# Substitutions in a minibinder against a Rhodococcus DUF3140 protein

The target was the DUF3140 domain-containing protein from Rhodococcus.

Target sequence: MRQPKSAAGKALVAAQNAALERASSERGEQLVWSEAEEAALERAGSTVDRAEDLRRLLAAELKAEDPNGNKVVKYSAEIRALDRLVVQLLDRLAPDEVGPVKSKRHQRAAQARWNRRAQ

Starting binder: SDNELSPKEEEVVRLFKEAAGRQTPEELARMRAEAGESEDDKVELIADLAEFILEEYGISPNRGLKVLAHLSDSEFAAAFHYAVAVEAAR

Folding the sequences together gives this model.
């Protein structure tokens, strides 16, 4: 499986693999990801990498001398879409509930803001 | 100039300051803590508020960022909370 490049992506993959190892220990047998699950985990990691890249671009834009508000809104919308995709991909893997590794404050605030619109 | 607000933009600033004024100091302190511990934590909230200002008031995101620049940290946090409440009521 291709490894993610970002710290957040690496932490997400590590957390999912740790959950699989816990399940293996509890059952007394070696569990492995299916091909479909491995593809979903790989895609979740790369999706987190892209969201992290966009977060860096968003932060840089807001620090610019004359920030482009249209870019700011576009980056934010894409980050939300990528974060939702990560959740959907992780739902296909969830032997235990393990979320992406990132600031809990960011995730809770963003989720509260858009819960109705996401529905 | 770019730093001068239009009357419509000034009205939005007043609305956000009024929303902040309806909160107790304890509520404002909680909202500030929830808004972020670092500048990186606030980045996504700024973007979300700029989008809210476009959708709710028809102010372009470029001008929305100017509107937000007129808010104190407490007023910013209260404005985000207000935006969440408005969206939840729809």
């Amino acid at each position: 499986m291709r490894q993610p490049k970002s710290a957040a992506g690496k932490a997400l993959v590590a957390a999912q693999n740790a959950a699989l190892e816990r399940a293996s220990s509890e059952r007394g047998e070696q569990l492995v990801w299916s091909e479909a699950e491995e593809a979903a985990l790989e895609r979740a990691g790369s999706t987190v990498d892209r969201a992290e890249d966009l977060r860096r671009l968003l932060a840089a834009e807001l620090k610019a001398e004359d920030p482009n508000g249209n870019k700011v809104v576009k980056y934010s919308a894409e980050i939300r879409a990528l974060d939702r995709l990560v959740v959907q991909l992780l739902d296909r893997l969830a032997p235990d509930e393990v979320g992406p590794v990132k600031s809990k404050r960011h995730q809770r605030a963003a989720q509260a803001r858009w819960n109705r619109r996401a529905q | 100039s770019d730093n001068e607000l239009s009357p419509k933009e000034e009205e939005v600033v007043r609305l956000f300051k009024e929303a902040a004024g309806r909160q107790t100091p304890e509520e404002l302190a909680r909202m500030r803590a929830e808004a972020g511990e670092s500048e990186d934590d606030k980045v996504e909230l700024i973007a979300d508020l700029a989008e809210f200002i476009l959708e709710e008031y028809g102010i372009s995101p470029n001008r929305g960022l100017k509107v937000l620049a007129h808010l104190s940290d407490s007023e910013f946090a209260a404005a985000f909370h207000y935006a969440v409440a408005v969206e939840a009521a729809r």

Nothing was measured in a lab, so every structure and outcome here is a computed prediction.

## Round 1: V43N

Binder Val43, in helix 3, rested against the target's Leu58, Ala59 and Leu62. With asparagine there, predicted affinity rose sharply, and this became the current lead.

Asn43 kept both leucines but left Ala59. Binder Glu39 gained a salt bridge to target Lys63, and binder Asp40 settled against target Arg55, albeit near the like-charged Glu52. The benefit may have come from how the helix was seated.

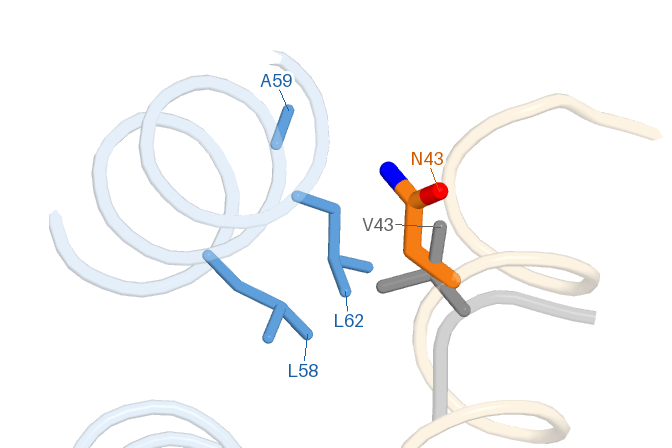
V43N beside target Leu58, Ala59 and Leu62, with the old side chain gray, the new one orange and target residues blue. These views use one predicted model apiece and draw its polar contacts as dashes; the text goes by what most predictions agree on, which may be fewer bonds.

## Round 2: E39V

Binder Glu39 formed that new salt bridge to target Lys63. The valine variant was predicted to bind worse. Val39 found no lasting partner, the binder shifted, and contacts with target Arg116 dropped away. Losing the charge pair probably loosened this end of helix 3.

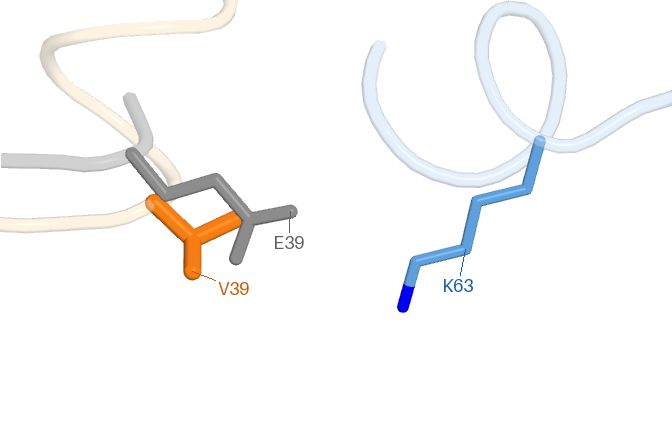
E39V with target Lys63.

## Round 3: L54Q

Leu54, in binder helix 3, had no persistent target contact. Predicted affinity was about the same with glutamine, and the current lead stayed. Gln54 also remained off the target, which likely explained the tolerance, although the binder moved and lost salt bridges to target Arg116.

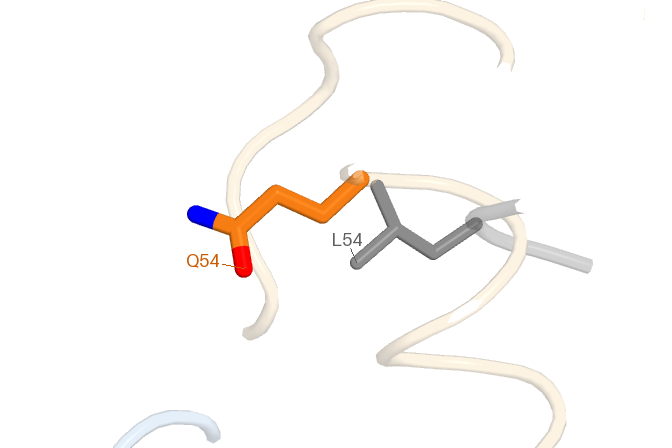
L54Q, with no target residue near enough to draw.

## Round 4: E39Y, E44W, D48W and R90N

Binder Glu39 paired with target Lys63, Glu44 with target Arg55 and His106, and Asp48 with target Arg80 and Arg113. The binder's terminal Arg90 lay near target Arg116.

Predicted affinity fell steeply. No reliable binding arrangement emerged, so new contacts could not be assigned. Trading three acids for bulky aromatics plausibly spoiled both charge matching and fit, though no single substitution could be blamed.

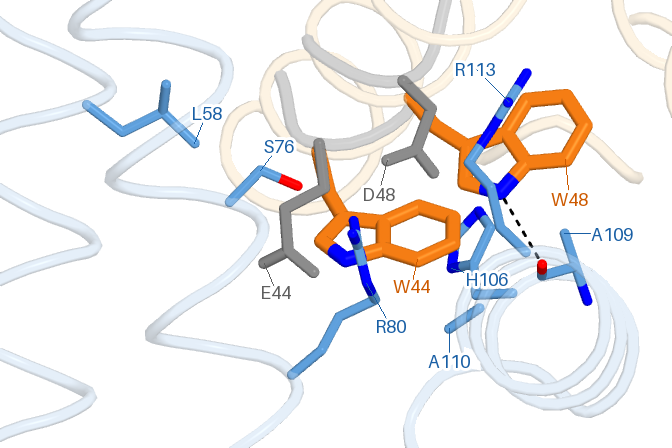
E44W and D48W among target residues including Arg80, His106 and Arg113.

## Round 5: T24S, A35V, F76L and A88R

Binder Ala35, in helix 2, grazed target Arg105, while loop residue Thr24 and helix 5 residues Phe76 and Ala88 had no stable target partners. The combination was predicted to bind better and became the current lead, with all four carried forward alongside V43N.

Among the new residues, only Arg88 reached the target, brushing Asn115. Binder Leu65 gained packing against target Leu62 and Val72, while binder Ile46 eased off that leucine. An indirect improvement in packing was possible, but its source was not isolated.

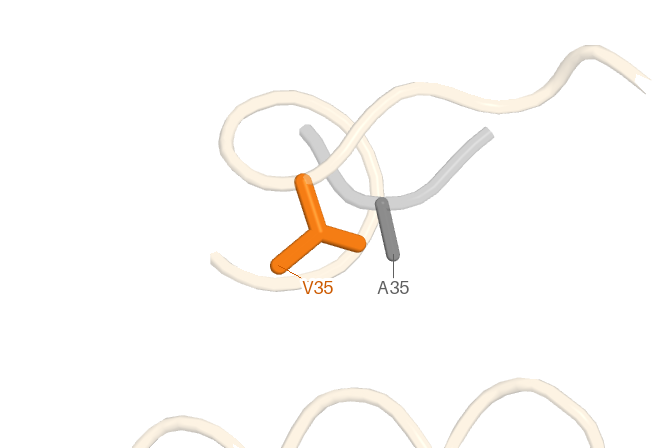
A35V, with the old binder overlaid on the new pose and no target residue close enough to draw.

## Round 6: A33I, A50N, E55L and R88Q

Binder Ala33 had no steady partner, Ala50 skimmed target Val73, Glu55 paired with target Arg116, and Arg88 brushed target Asn115. This set was predicted to be very harmful.

Asn50 lightly met target Gly69, Val72 and Val73, Ile33 and Leu55 made only glancing contacts, and Gln88 held none. The binder shifted, and its Leu65 left target Leu62. A larger, polar residue at 50 may have crowded the valine patch, although the other substitutions could have contributed.

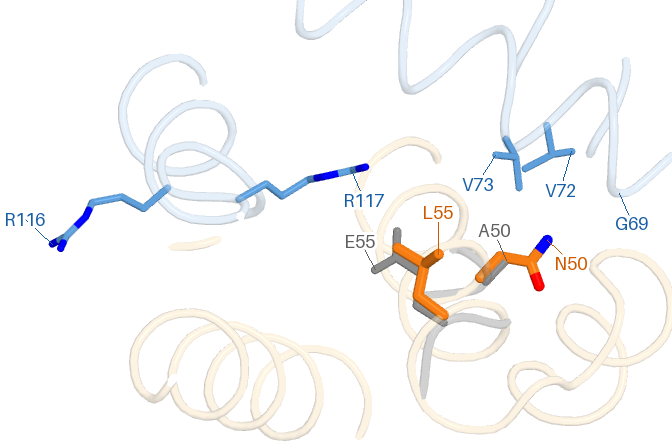
A50N and E55L with target Gly69, Val72, Val73, Arg116 and Arg117.

## Round 7: F52H

Binder Phe52, in helix 3, only just reached target Arg116. Histidine was predicted to be harmless but was not kept. It held no target contact, and the repositioned binder lost the bridge from its Glu51 to Arg116, suggesting that neither interaction mattered much.

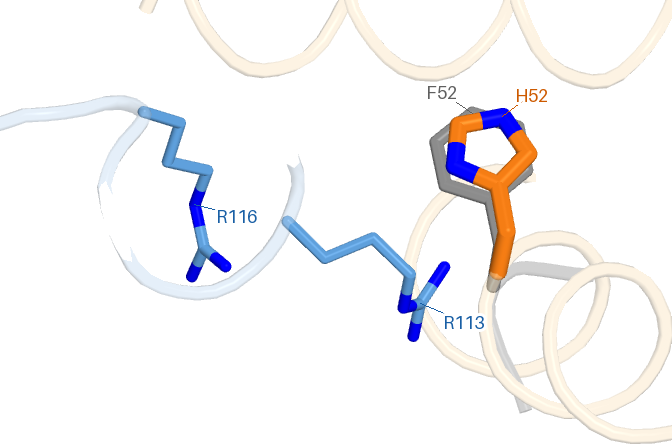
F52H near target Arg113 and Arg116.

## Round 8: A33Q, E44Q, E51D and R90Q

Binder Glu44 bridged to target Arg55 and Arg113. Glu51 lay against target Val73 and paired with Arg80, Arg116 and Arg117. Binder Ala33 was off the interface, and Arg90 grazed target Gln119.

Predicted affinity fell. Gln44 hydrogen-bonded to target Ser76, and Asp51 still touched Val73 and Arg117, but neither made salt bridges. Gln33 and Gln90 had no lasting contacts. Neutralizing one acid and shortening another was the likely cost.

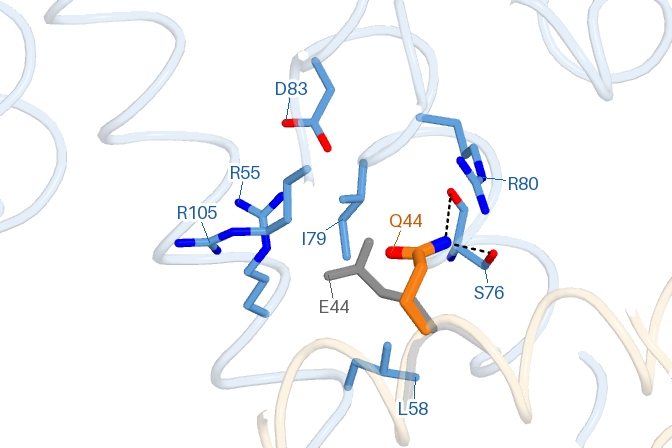
E44Q amid target residues including Arg55, Ser76 and Asp83.

## Round 9: N43I

Binder Asn43 sat against target Leu58 and Leu62. With isoleucine, the design was predicted to bind far worse.

Ile43 added target Ala59, reproducing the original valine's contacts. The binder shifted and gained hydrophobic packing elsewhere, yet its Asp40 left target Arg55. A greasy side chain looked natural beside two leucines, but apparently favored a poorer placement of the helix.

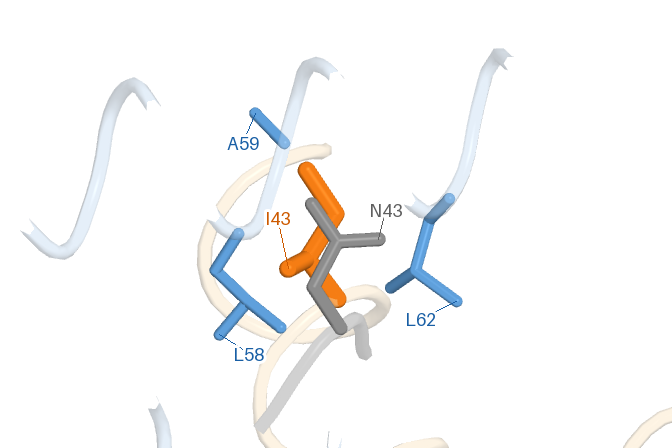
N43I against target Leu58, Ala59 and Leu62.

## Round 10: A33L, A50S, E55G and E87D

Binder Glu55 and Glu87 both paired with target Arg116, Ala50 skimmed target Val73, and Ala33 had no partner. Together the substitutions were predicted to be harmful.

Leu33, Ser50 and Asp87 behaved like their predecessors, but binder positions 55 and 51 lost their Arg116 bridges. Those had been expendable before, so contacts explained little. Glycine may instead have destabilized helix 3.

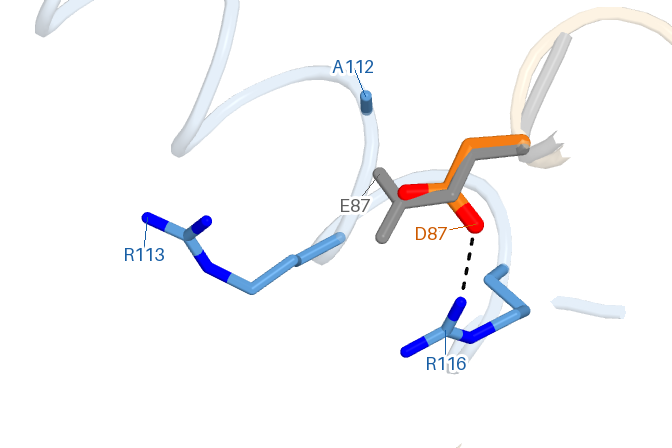
E87D near target Ala112, Arg113 and Arg116, with the old binder overlaid on the new pose.

## Round 11: E51L

Binder Glu51 combined packing against target Val73 and Arg117 with salt bridges to Arg80, Arg116 and Arg117. Leucine lowered predicted affinity. It retained only Val73, so this lone substitution suggested that the carboxylate's reach into the arginine cluster supplied something that packing could not.

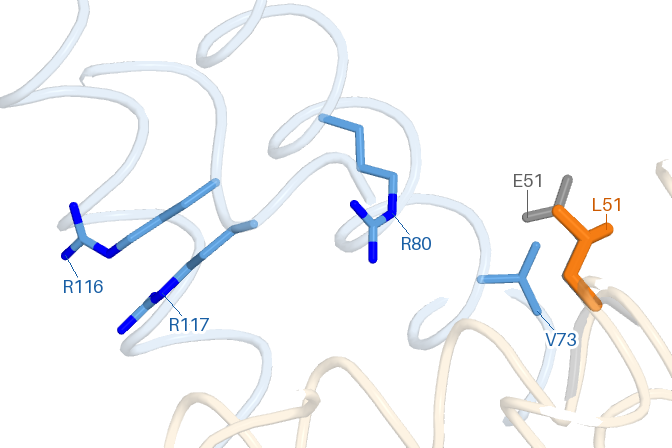
E51L with target Val73, Arg80, Arg116 and Arg117.

## Round 12: E44D, D48E, E55K and E87Q

Binder Glu44 paired with target Arg55 and Arg113, Asp48 engaged target Ser76, Arg80 and Arg116, and binder Glu55 and Glu87 also bridged to Arg116. Predicted affinity hardly moved, and the current lead was retained.

In a shifted arrangement, Asp44 kept the Arg55 bridge, Glu48 leaned on Arg80, and Lys55 and Gln87 had no stable partners. The Arg116 bridges again looked dispensable. Keeping acids at 44 and 48 may have cushioned the change.

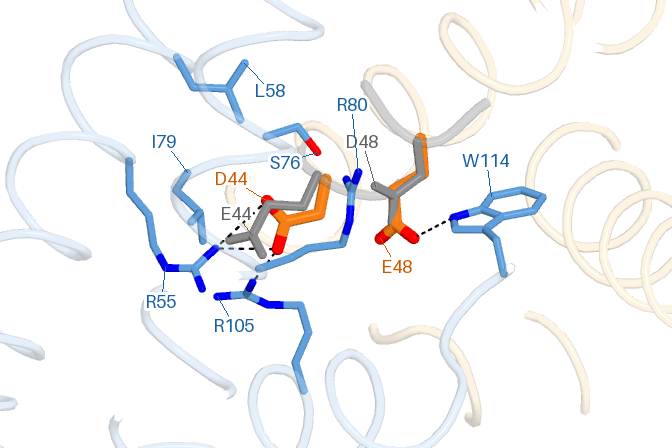
E44D and D48E with target residues including Arg55, Ser76 and Arg80.

## Round 13: D48Y, E51Y, N62L and R88S

Binder Asp48 and Glu51 engaged the target's arginine cluster. Binder Asn62, in helix 4, hydrogen-bonded to the backbone of target Gly69, and Arg88 brushed target Asn115.

The variant was predicted to bind much worse and could not be placed with confidence. Tyrosines would remove the central negative charges, and a leucine side chain cannot hydrogen-bond, so several losses probably combined.

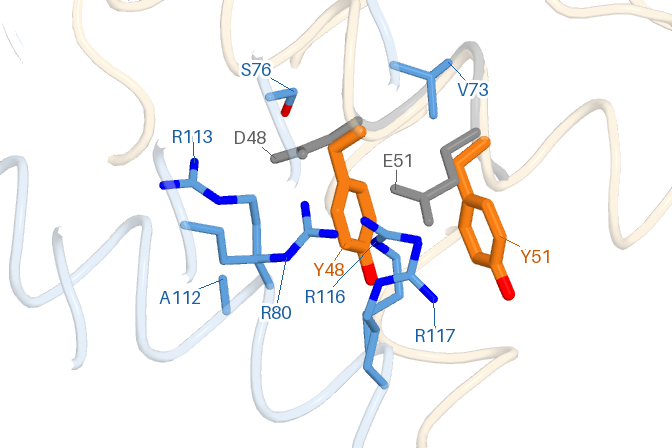
E51Y and D48Y overlaid on the earlier design's pose, near target Ser76, Arg80, Arg116 and Arg117.

## Round 14: E39I, D48E, E51D and E55D

Binder Glu39 paired with target Lys63, Asp48 and Glu51 shared target Arg80 and Arg116, and binder Glu55 also reached Arg116. A drop in predicted affinity followed.

Ile39 lost its partner, while Glu48 and Asp51 packed without salt bridges. Asp55 switched to target Arg117. The losses at 39 and 51 echoed rounds 2 and 11, and suggested that an acid's length mattered along with its charge.

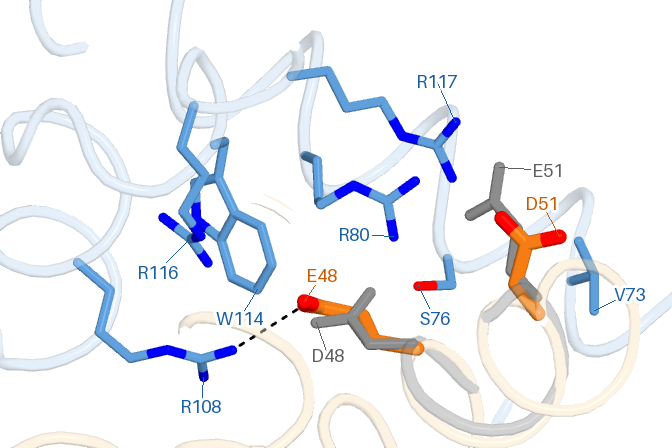
D48E and E51D among target residues including Val73, Arg80 and Trp114.

## Round 15: N43L

Binder Asn43 touched target Leu58 and Leu62 while staying clear of Ala59. Leucine was predicted to be strongly harmful.

Leu43 exchanged Leu58 for Ala59, and the displaced binder again lost the contact between its Asp40 and target Arg55. Valine, isoleucine and leucine all shared the Ala59 contact and trailed asparagine badly. Since leucine is not beta-branched, helix placement seemed a better explanation than branching.

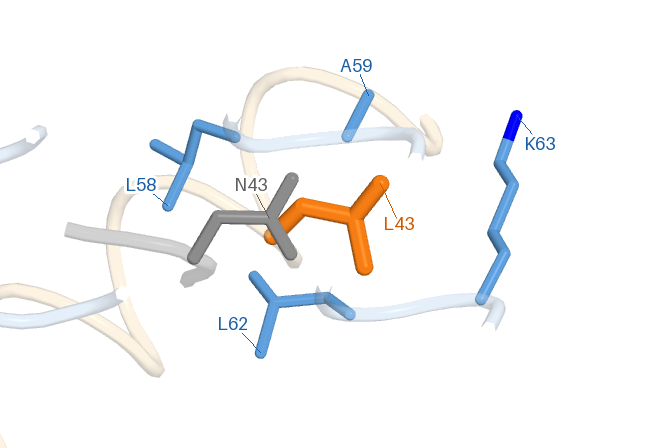
N43L with target Leu58, Ala59, Leu62 and Lys63.

## Round 16: I46V

Binder Ile46, in helix 3, made marginal contact with target Leu62. Valine left predicted affinity essentially unchanged and was not adopted. It grazed the same leucine despite a shift of the binder, so the missing carbon had probably contributed little.

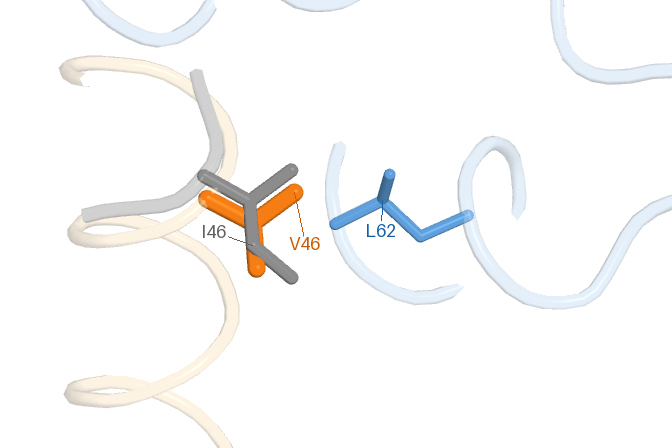
I46V beside target Leu62.

## Round 17: D41Y, E55D, N62Q and L65W

Binder Leu65 nestled among target Leu62, Pro67 and Val72, and binder Asn62 bonded to the target's Gly69 backbone. Binder Glu55 paired with target Arg116, while Asp41 had no steady contact.

Predicted affinity plunged, leaving no trustworthy complex to inspect. Enlarging both helix 4 residues may have overfilled the space beside the target loop, but neither was tested alone.

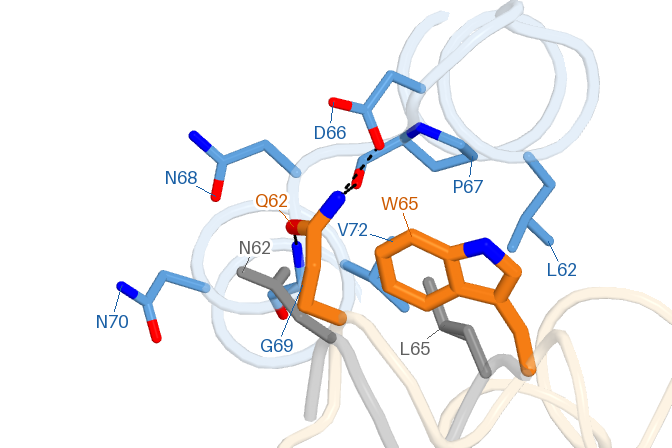
L65W and N62Q near target residues including Leu62, Pro67, Gly69 and Val72.

## Round 18: Q23H, S38G, H81F and V84I

Binder loop residues Gln23 and Ser38 had no lasting target contacts, nor did His81 in helix 5. Nearby Val84 grazed target Ala112. The set was predicted to be harmless, and the current lead stood.

Only Ile84 met the target, at Arg116. The binder shifted, losing the bonds from its Asp48 to target Ser76 and its Glu51 to Arg116. Either these were minor or the new packing offset them.

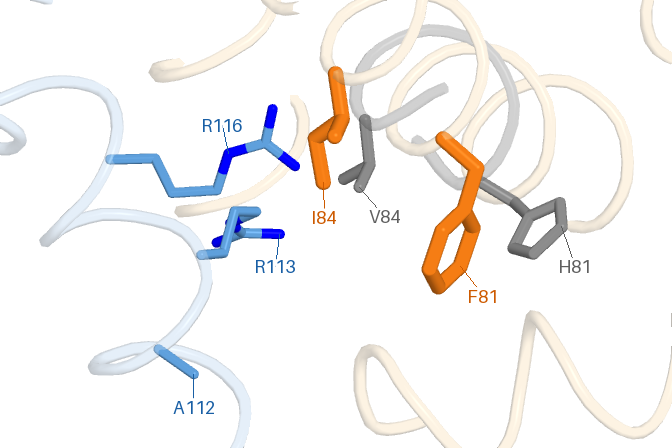
V84I and H81F near target Ala112, Arg113 and Arg116.

## The final design and what this target wants

The best design came from round 5 and carried T24S, A35V, V43N, F76L and A88R. It was predicted to bind far better than the start, with a confidently modelled interface.

Final binder: SDNELSPKEEEVVRLFKEAAGRQSPEELARMRAEVGESEDDKNELIADLAEFILEEYGISPNRGLKVLAHLSDSELAAAFHYAVAVERAR

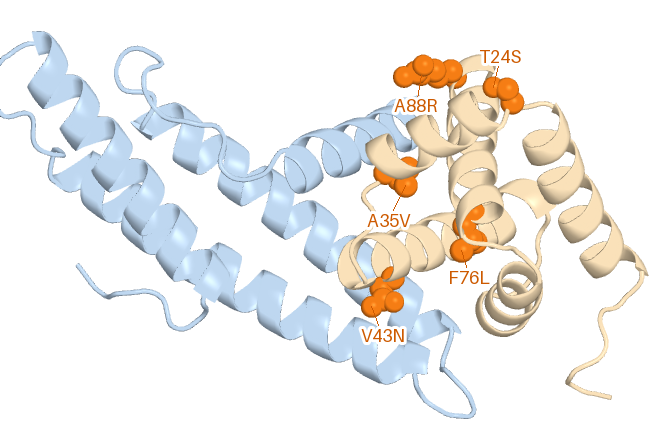
The final complex, with the target pale blue, the binder pale orange and side chains differing from the start as orange spheres.

The predictions favored an acidic helix 3 facing the target's basic residues, with asparagine at binder position 43 against target Leu58 and Leu62. Single substitutions also supported glutamate at 39 for target Lys63, and at 51 for target Arg80 and Arg117.

Grouped substitutions gave weaker support for acids at binder positions 44 and 48, alanine at 50, asparagine at 62 for the target's Gly69 backbone, and leucine at 65 for the neighboring hydrophobic patch. Positions 46, 52 and 54 tolerated what was tried, and bridges to target Arg116 appeared optional.

The predictions argued against aliphatic residues at 43, removing the charge at 39 or 51, and combinations that put bulky aromatics at 44, 48, 51 or 65.